Editing a minibinder against the spore protease YyaC

The target is YyaC, a spore protease from Bacillota, and the sequence used here may be a single domain of it.

Target sequence: MGVNYLGNQNLDSLGLRVNYLDKDASLTLSNYLSQFLKEETLIVCIGTDKCIGDCLGPLVGTTLKKSNFPYPVIGTLDNPAHAINLESILINIKKKYPNHFVIAIDACLGFEECIGDIQVKLGPVHPGKGVGKSLPNVGNLSIVGVVDSIDNSDLFPIRNTRLSFIMNMAEVIATSLLMACKKQNG

Starting minibinder, 63 residues: SEIELIEAYFYYQTLIYYARRNGIIDSEEAKEYYEEARRLFNEDDYDGILKEMEEFKEEYGIS

Co-folded model of the target and the binder:
């Protein structure tokens, strides 16, 4: 069995890619995301504040919670979804949200020219793929922000990622979800 | 494992969604597939989900 049935390779890479600096980034994302916001939608924001590059998800989740986003959100700065608890979170999702369409949000590394890109695709996020960890895949739709480069081999895992950059990218993502939600409600 | 079950369930839900969005199945067919997927998931039937996924892909020519 050489086919990777759990990898989503055969679903084609239909999706959207915008840079957070694009003039209409939030609007473009919002228009695309609105088609996925169903009555039973769950947002799962993956990451922690232990590393600036890894806090994209928790910043989005915290912003959504504080903005009265009407769908359930898992993963905030105060209550993160990260490698140690991710399996427990998935088990809880099975119990509490078995019918929900799950939008998973994570950060990744990419090519330097892709830094700041936000990618939305059908299929799960793959946490730990960039660092070779065996973590479970999460969600039905992925929103992934490219927060740093892997082009130069990270022999020194020192990241010069500025918090303001991550916060600005998180704001674009959160704003796009809030705008998409308003479109569903009228 | 339970994690593998959950991952398979996510993937199958995504296949059903994909098929509906691309007009391969209609909304009523999608509802039936979602209901069966949910039944298998609630029964912890990992092999059942994998079998449904394979049959779904074969029926609709999804690679």

The site includes a target helix carrying Leu90, Ile91 and Lys94, strand residues Phe101, Val102 and Leu122, and loops around Pro98 and from Pro136 to Asn140. The binder lays its first helix across this surface, with support from its second. All structures and binding changes described here are computational predictions, and none has been observed in an experiment.

Each candidate edits the parent sequence, meaning the best binder so far. Residues belong to the binder unless assigned to the target.

1. Q: How would E7S+K31R change the binder's engagement with the target? A: Predicted engagement weakens greatly, and no reliable pose emerges. Glu7 rests on target Pro136 and hydrogen-bonds to the backbone of target Asn137, while Lys31 has no steady partner. Shortening residue 7 may disturb that loop contact, but neither edit is isolated. Both are discarded.

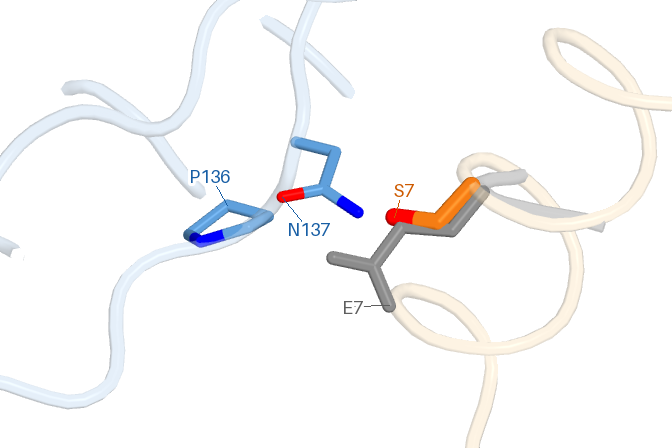
E7S beside target Pro136 and Asn137, with the old side chain gray, the new one orange and target residues blue. Throughout, dashed lines are the polar contacts of just the one model drawn; the description keeps to bonds found in a majority of the models.

2. Q: Judge the E2M+Q13T candidate: does binding drop? A: No, predicted binding climbs. Met2 lies against target Ile91 and Lys94 as glutamate does, and its nonpolar chain may suit the isoleucine better. Thr13 keeps the hydrogen bond to target Asn140 with a less flexible side chain. Either could help, and this candidate becomes the parent sequence.

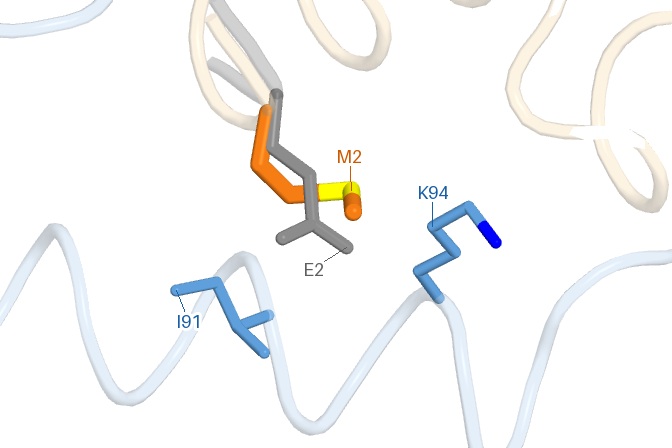
E2M beside target Ile91 and Lys94.

3. Q: Is I3P+R38K a stronger binder? A: No, it is predicted to be far weaker, with no dependable placement. Ile3 covers target Glu87, Leu90 and Pro136, and Arg38 hydrogen-bonds to target Asn99. Proline may alter packing at the start of the helix, and lysine offers fewer bonding geometries than arginine. The parent sequence stands.

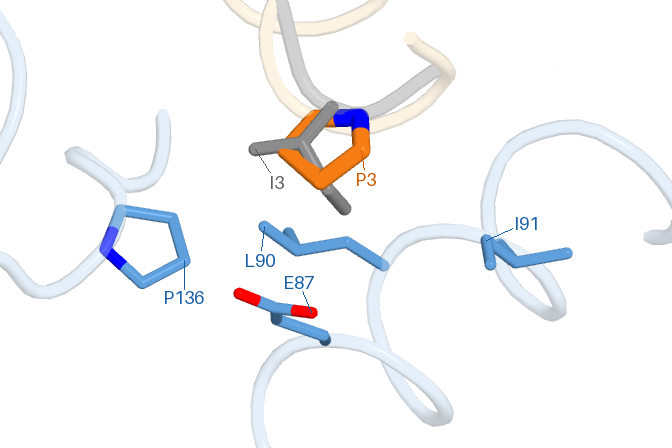
I3P laid onto the parent's pose, near target Glu87, Leu90 and Pro136.

4. Q: Would I3Q+Y11K hurt how this binder sticks? A: Yes, it is predicted to hurt badly, leaving the pose uncertain. Ile3 meets target Leu90 and Pro136, and Tyr11 leans on target Leu6. Flexible polar replacements plausibly suit these nonpolar partners poorly. Neither is kept.

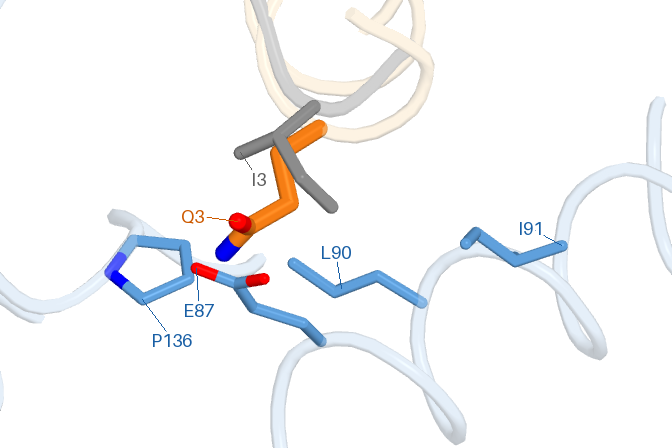
I3Q laid onto the parent's pose, near target Leu90, Ile91 and Pro136.

5. Q: How would Y9N+F10R+T13Q+S63A change engagement? A: Computed engagement falls sharply, with no trustworthy pose, so the edits are dropped. Phe10 nestles among target Leu90, Val102, Val138 and Gly139, where burying arginine is probably costly. However, Tyr9, which bonds to the backbone of target Pro98, also changes. T13Q restores the starting residue, and Ser63 has no steady contact.

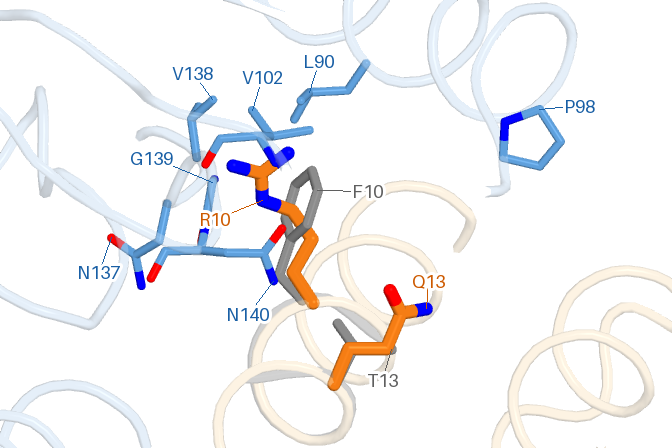
F10R+T13Q laid onto the parent's pose, near target Leu90, Val102, Val138 and Asn140.

6. Q: Judge R38Y+F41E: does binding drop? A: No, predicted binding holds about steady. Tyr38 gives up arginine's hydrogen bond to target Asn99 but lies against target Pro98 and Asn99. Glu41 retains contact with target Lys94 while losing the proline. These exchanges may cancel, and the parent sequence stays.

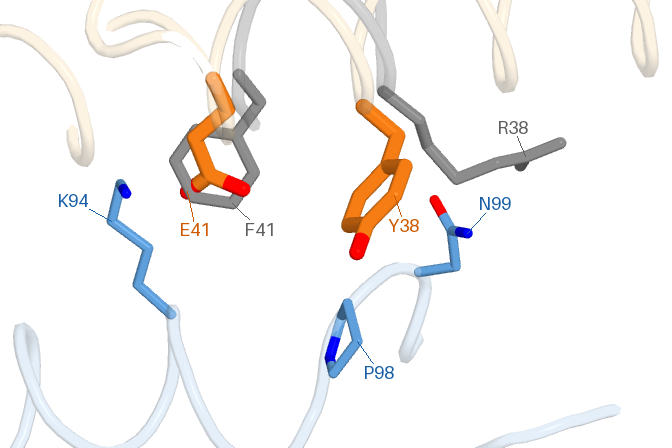
R38Y+F41E beside target Lys94, Pro98 and Asn99.

7. Q: Is Y17L+Y18L a stronger binder? A: No, it is modelled as much weaker and cannot be placed reliably. Tyr17 contacts target Phe36, Phe101 and Leu122, while Tyr18 contacts target Leu11 and Leu122. Leucine is hydrophobic too, so ring shape or reach may matter at one or both positions. The tyrosines stay.

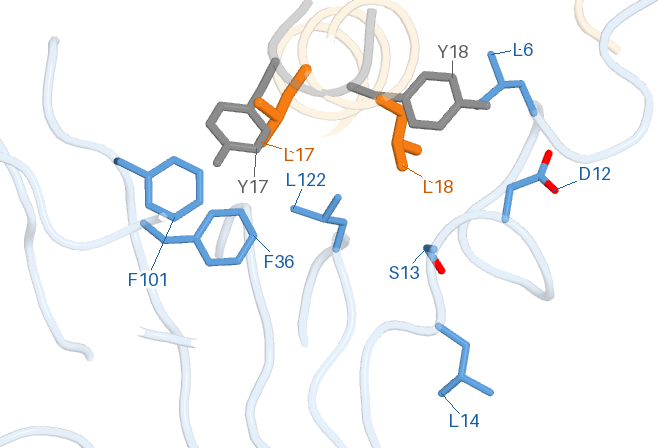
Y17L+Y18L beside target Leu14, Phe36, Phe101 and Leu122.

8. Q: Would L5Y+I6F hurt binding? A: Yes, a large loss is predicted, without a credible pose. Leu5 touches target Lys94, and Ile6 fits against target Leu90, Ile91 and Lys94. Larger rings may crowd this meeting of helices, and the pair is set aside.

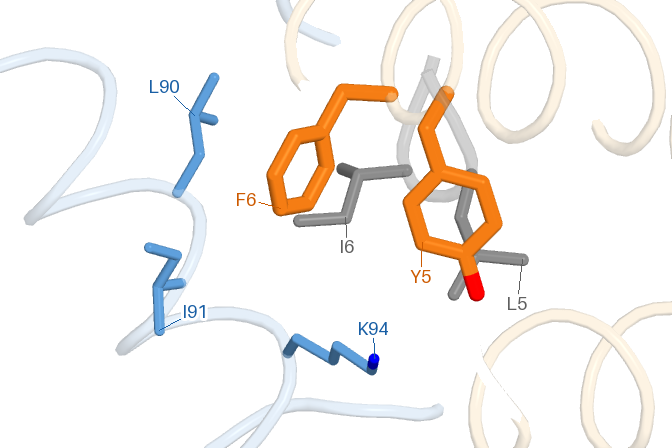
L5Y+I6F beside target Leu90, Ile91 and Lys94.

9. Q: How would M2H+I6V change engagement? A: It is expected to weaken greatly, and the pose is unresolved. Met2 and Ile6 share target Ile91 and Lys94 as partners. Histidine is more polar and valine is smaller, so either could thin the nonpolar contact. The parent sequence is unchanged.

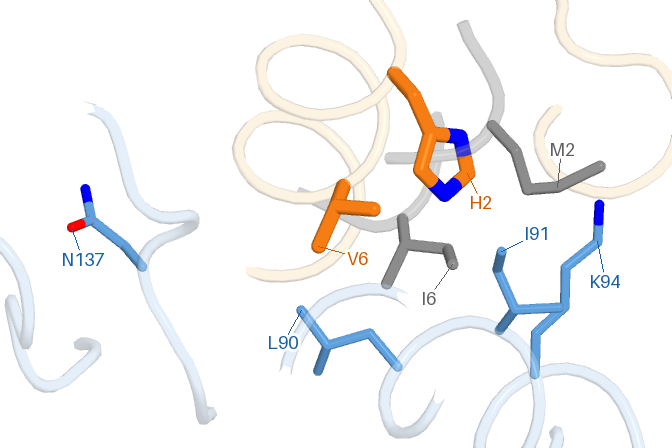
M2H+I6V beside target Leu90, Ile91 and Lys94.

10. Q: Judge I3A+E7S+R21M: does binding drop? A: Yes, predicted binding drops. Ala3 retains target Pro136 but loses Leu90, and Ser7 keeps the backbone bond to target Asn137. Met21 forfeits arginine's hydrogen bond to target Gln35 and only grazes the surface. The binder also shifts, taking Ile6 off target Ile91, so the cost may be spread out. Nothing carries forward.

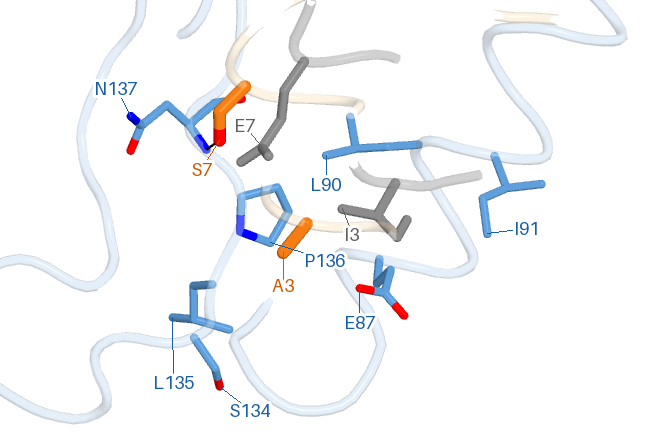
I3A+E7S beside target Glu87, Leu90, Pro136 and Asn137.

11. Q: Is I6V+T14E a stronger binder? A: No, it is predicted to be far weaker, with no settled pose. Thr14 sits against target Leu122 and hydrogen-bonds to target Asn140, a spot that may not accommodate a longer, charged chain. I6V, now part of two large losses, is also suspect. Both are dropped.

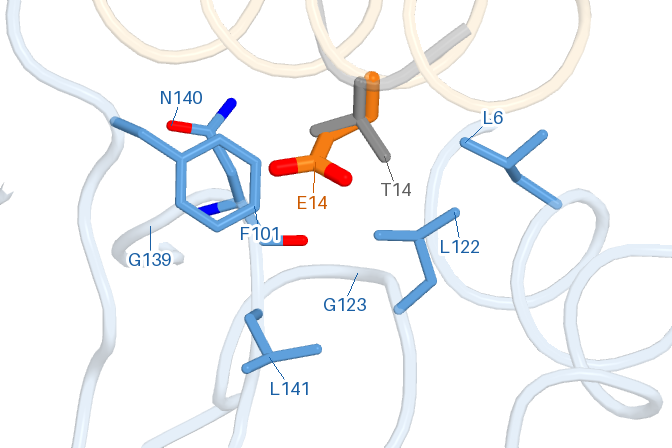
T14E laid onto the parent's pose, near target Phe101, Leu122 and Asn140.

12. Q: Would Y9H+Y34L hurt how this binder sticks? A: No, it is predicted to help. His9 hydrogen-bonds to target Lys94, replacing tyrosine's bond to the backbone of target Pro98. Neutral histidine can accept a bond from lysine, which may explain the gain. Residue 34 has no steady contact in either form, but could act indirectly. Although Tyr17 loses target Phe36 and Leu122, this becomes the parent sequence.

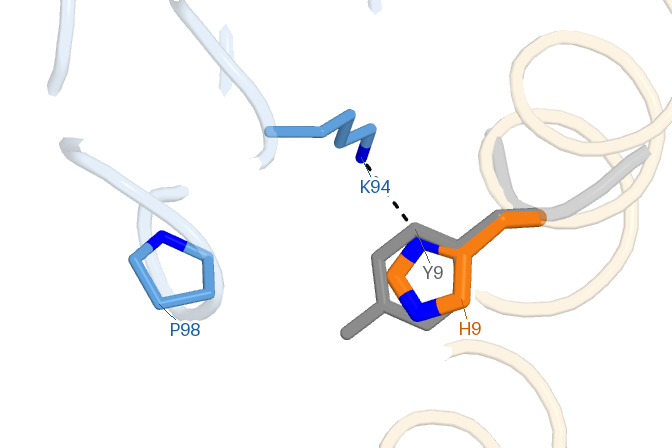
Y9H beside target Lys94 and Pro98.

13. Q: How would E7S+R21M+R38N change engagement? A: Modelled engagement strengthens, and all three edits join the parent sequence. Ser7 keeps the backbone bond to target Asn137 and adds packing there. Met21 loses target Gln35 but stays against Phe36. Asn38 bonds to both target Asn99 and the Pro98 backbone. The pose shifts, bringing Ile3 onto target Ser134 and Leu135. Because E7S and R21M also occur in candidate 10, their value seems to depend on context.

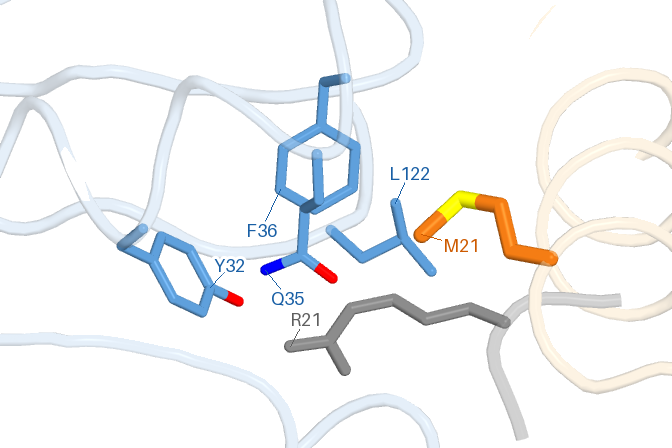
R21M beside target Tyr32, Gln35, Phe36 and Leu122.

14. Q: Judge L15F+M21I: does binding drop? A: No, computed binding stays about level. Residue 15 still meets target Leu11, and residue 21 still meets target Phe36. These contacts appear to tolerate different hydrophobic shapes. The parent sequence is retained.

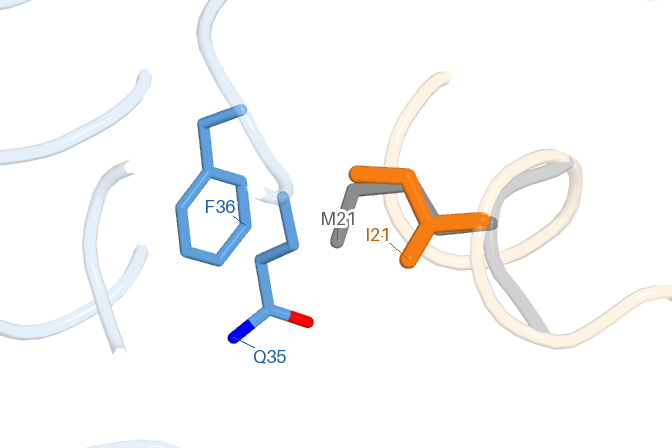
M21I beside target Gln35 and Phe36.

15. Q: Is M2F+I3L+F10E a stronger binder? A: No, it is predicted to be much weaker and is discarded. Glu10 forms a salt bridge with target Lys94 but loses the ring's contacts with target Leu90 and Val102. The charge pair probably cannot repay that lost packing. Phe2 keeps methionine's partners, but Leu3 loses target Ser134 and Leu135, and Ser7 loses target Asn137, so the blame may be shared.

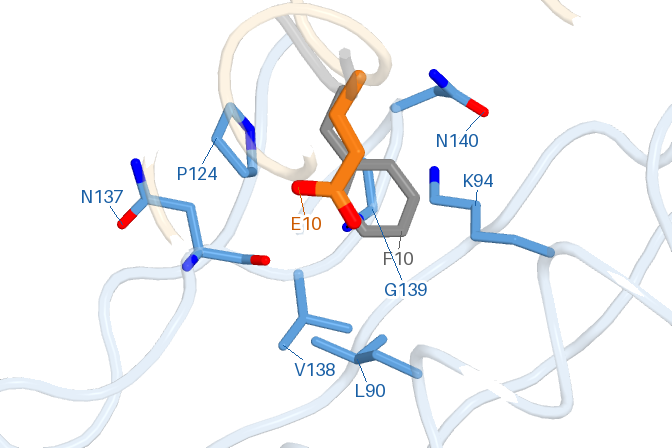
F10E beside target Leu90, Lys94, Val138 and Gly139.

16. Q: Would Y17P+N38A+G61A+I62K hurt binding? A: Yes, the predicted harm is severe, and no convincing pose appears. Tyr17 contacts target Phe101 and Asn140 and bonds to the backbone of target Asn99. Proline there probably distorts the helix, while Ala38 cannot make asparagine's side-chain hydrogen bonds. Gly61 only brushes the target, and Ile62 has no steady partner. None of the edits is kept.

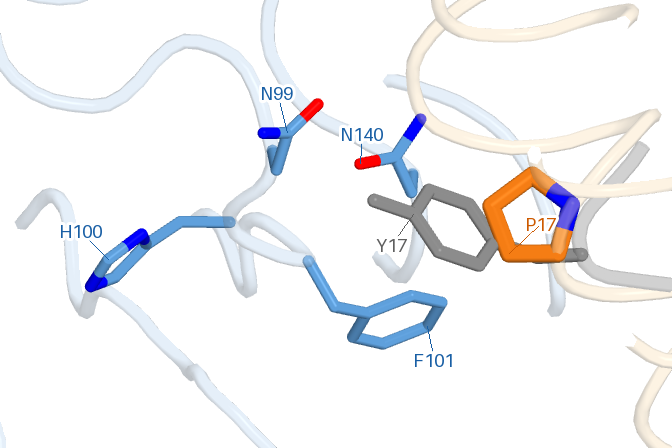
Y17P laid onto the parent's pose, near target Asn99, Phe101 and Asn140.

17. Q: How would Y17I+Y18N change engagement? A: Predicted engagement weakens greatly. In a shifted pose, Ile17 leaves target Phe101 for Arg17, Phe111 and Cys114. Asn18 exchanges target Leu11, Leu14 and Leu122 for the polar Asn8 and Gln9. As in candidate 7, removing both rings seems to unseat the helix. The parent sequence stands.

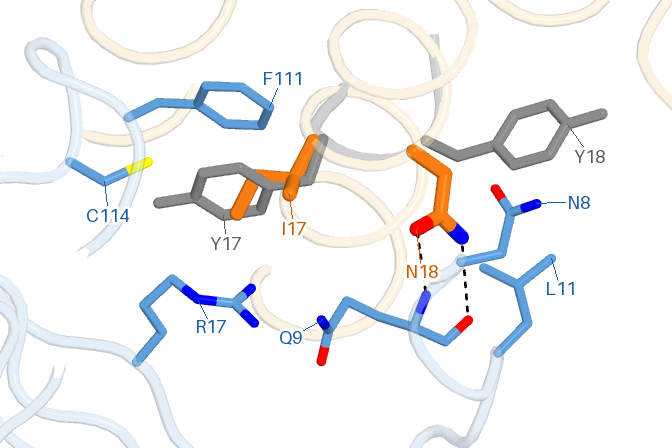
Y17I+Y18N, with the parent laid onto the new pose, near target Asn8, Gln9, Arg17 and Phe111.

18. Q: Judge I3A+L15V+Y17H+K31R: does binding drop? A: No, predicted binding climbs, and the edits are kept. Arg31 forms a salt bridge with target Glu40, whereas lysine has no steady contact. His17 keeps a ring against target Phe101, though the bond to target Asn99 goes. Ala3 retains only target Pro136, and Val15 scarcely reaches target Leu11. The salt bridge may outweigh these losses, but no edit is isolated, and K31R also appears in candidate 1, which fares poorly.

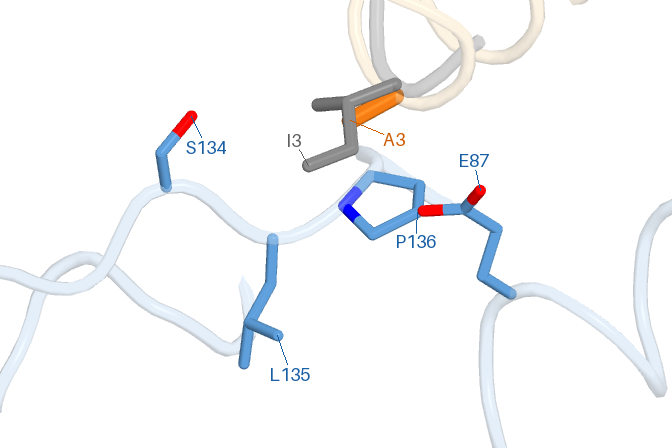
I3A beside target Ser134, Leu135 and Pro136.

Candidate 18 is the best overall and is predicted to bind far better than the start. It carries E2M+I3A+E7S+Y9H+Q13T+L15V+Y17H+R21M+K31R+Y34L+R38N.

Final sequence: SMAELISAHFYYTTVIHYARMNGIIDSEEAREYLEEANRLFNEDDYDGILKEMEEFKEEYGIS

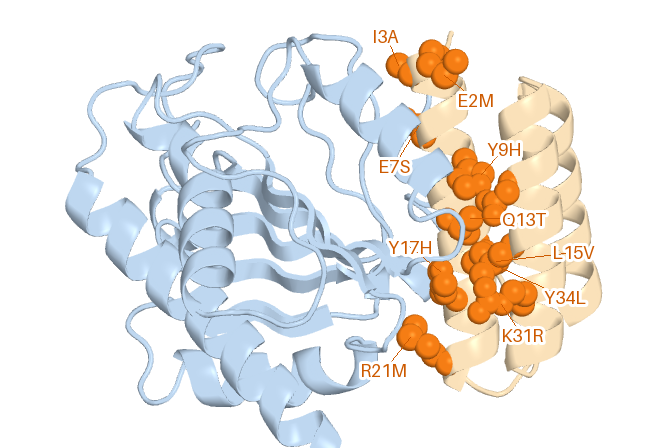
The final complex, with the target pale blue, the binder pale orange and side chains that differ from the start as orange spheres.

The predictions favor a first helix with a well-fitted nonpolar face: Met2 against target Ile91, Ile6 against target Leu90 and Pro136, and Phe10 among target Leu90, Val102 and Val138. Farther along, they favor rings at binder positions 17 and 18, facing target Phe101 and the target's Leu11, Leu14 and Leu122 patch, respectively. Either methionine or isoleucine at position 21 suits target Phe36, and positions 3 and 15 can be small in a suitable background.

The favored polar contacts mostly use compact side chains: Ser7 to target Asn137, His9 to target Lys94, Thr13 and Thr14 to target Asn140, and Asn38 to target Pro98 and Asn99. Arg31 adds a positive charge opposite target Glu40.

The predictions disfavor candidates that put charge at binder position 10 or 14, resize Ile6, place proline in the first helix or remove both rings at 17 and 18. Because every candidate combines edits, these preferences remain inferences about the individual positions.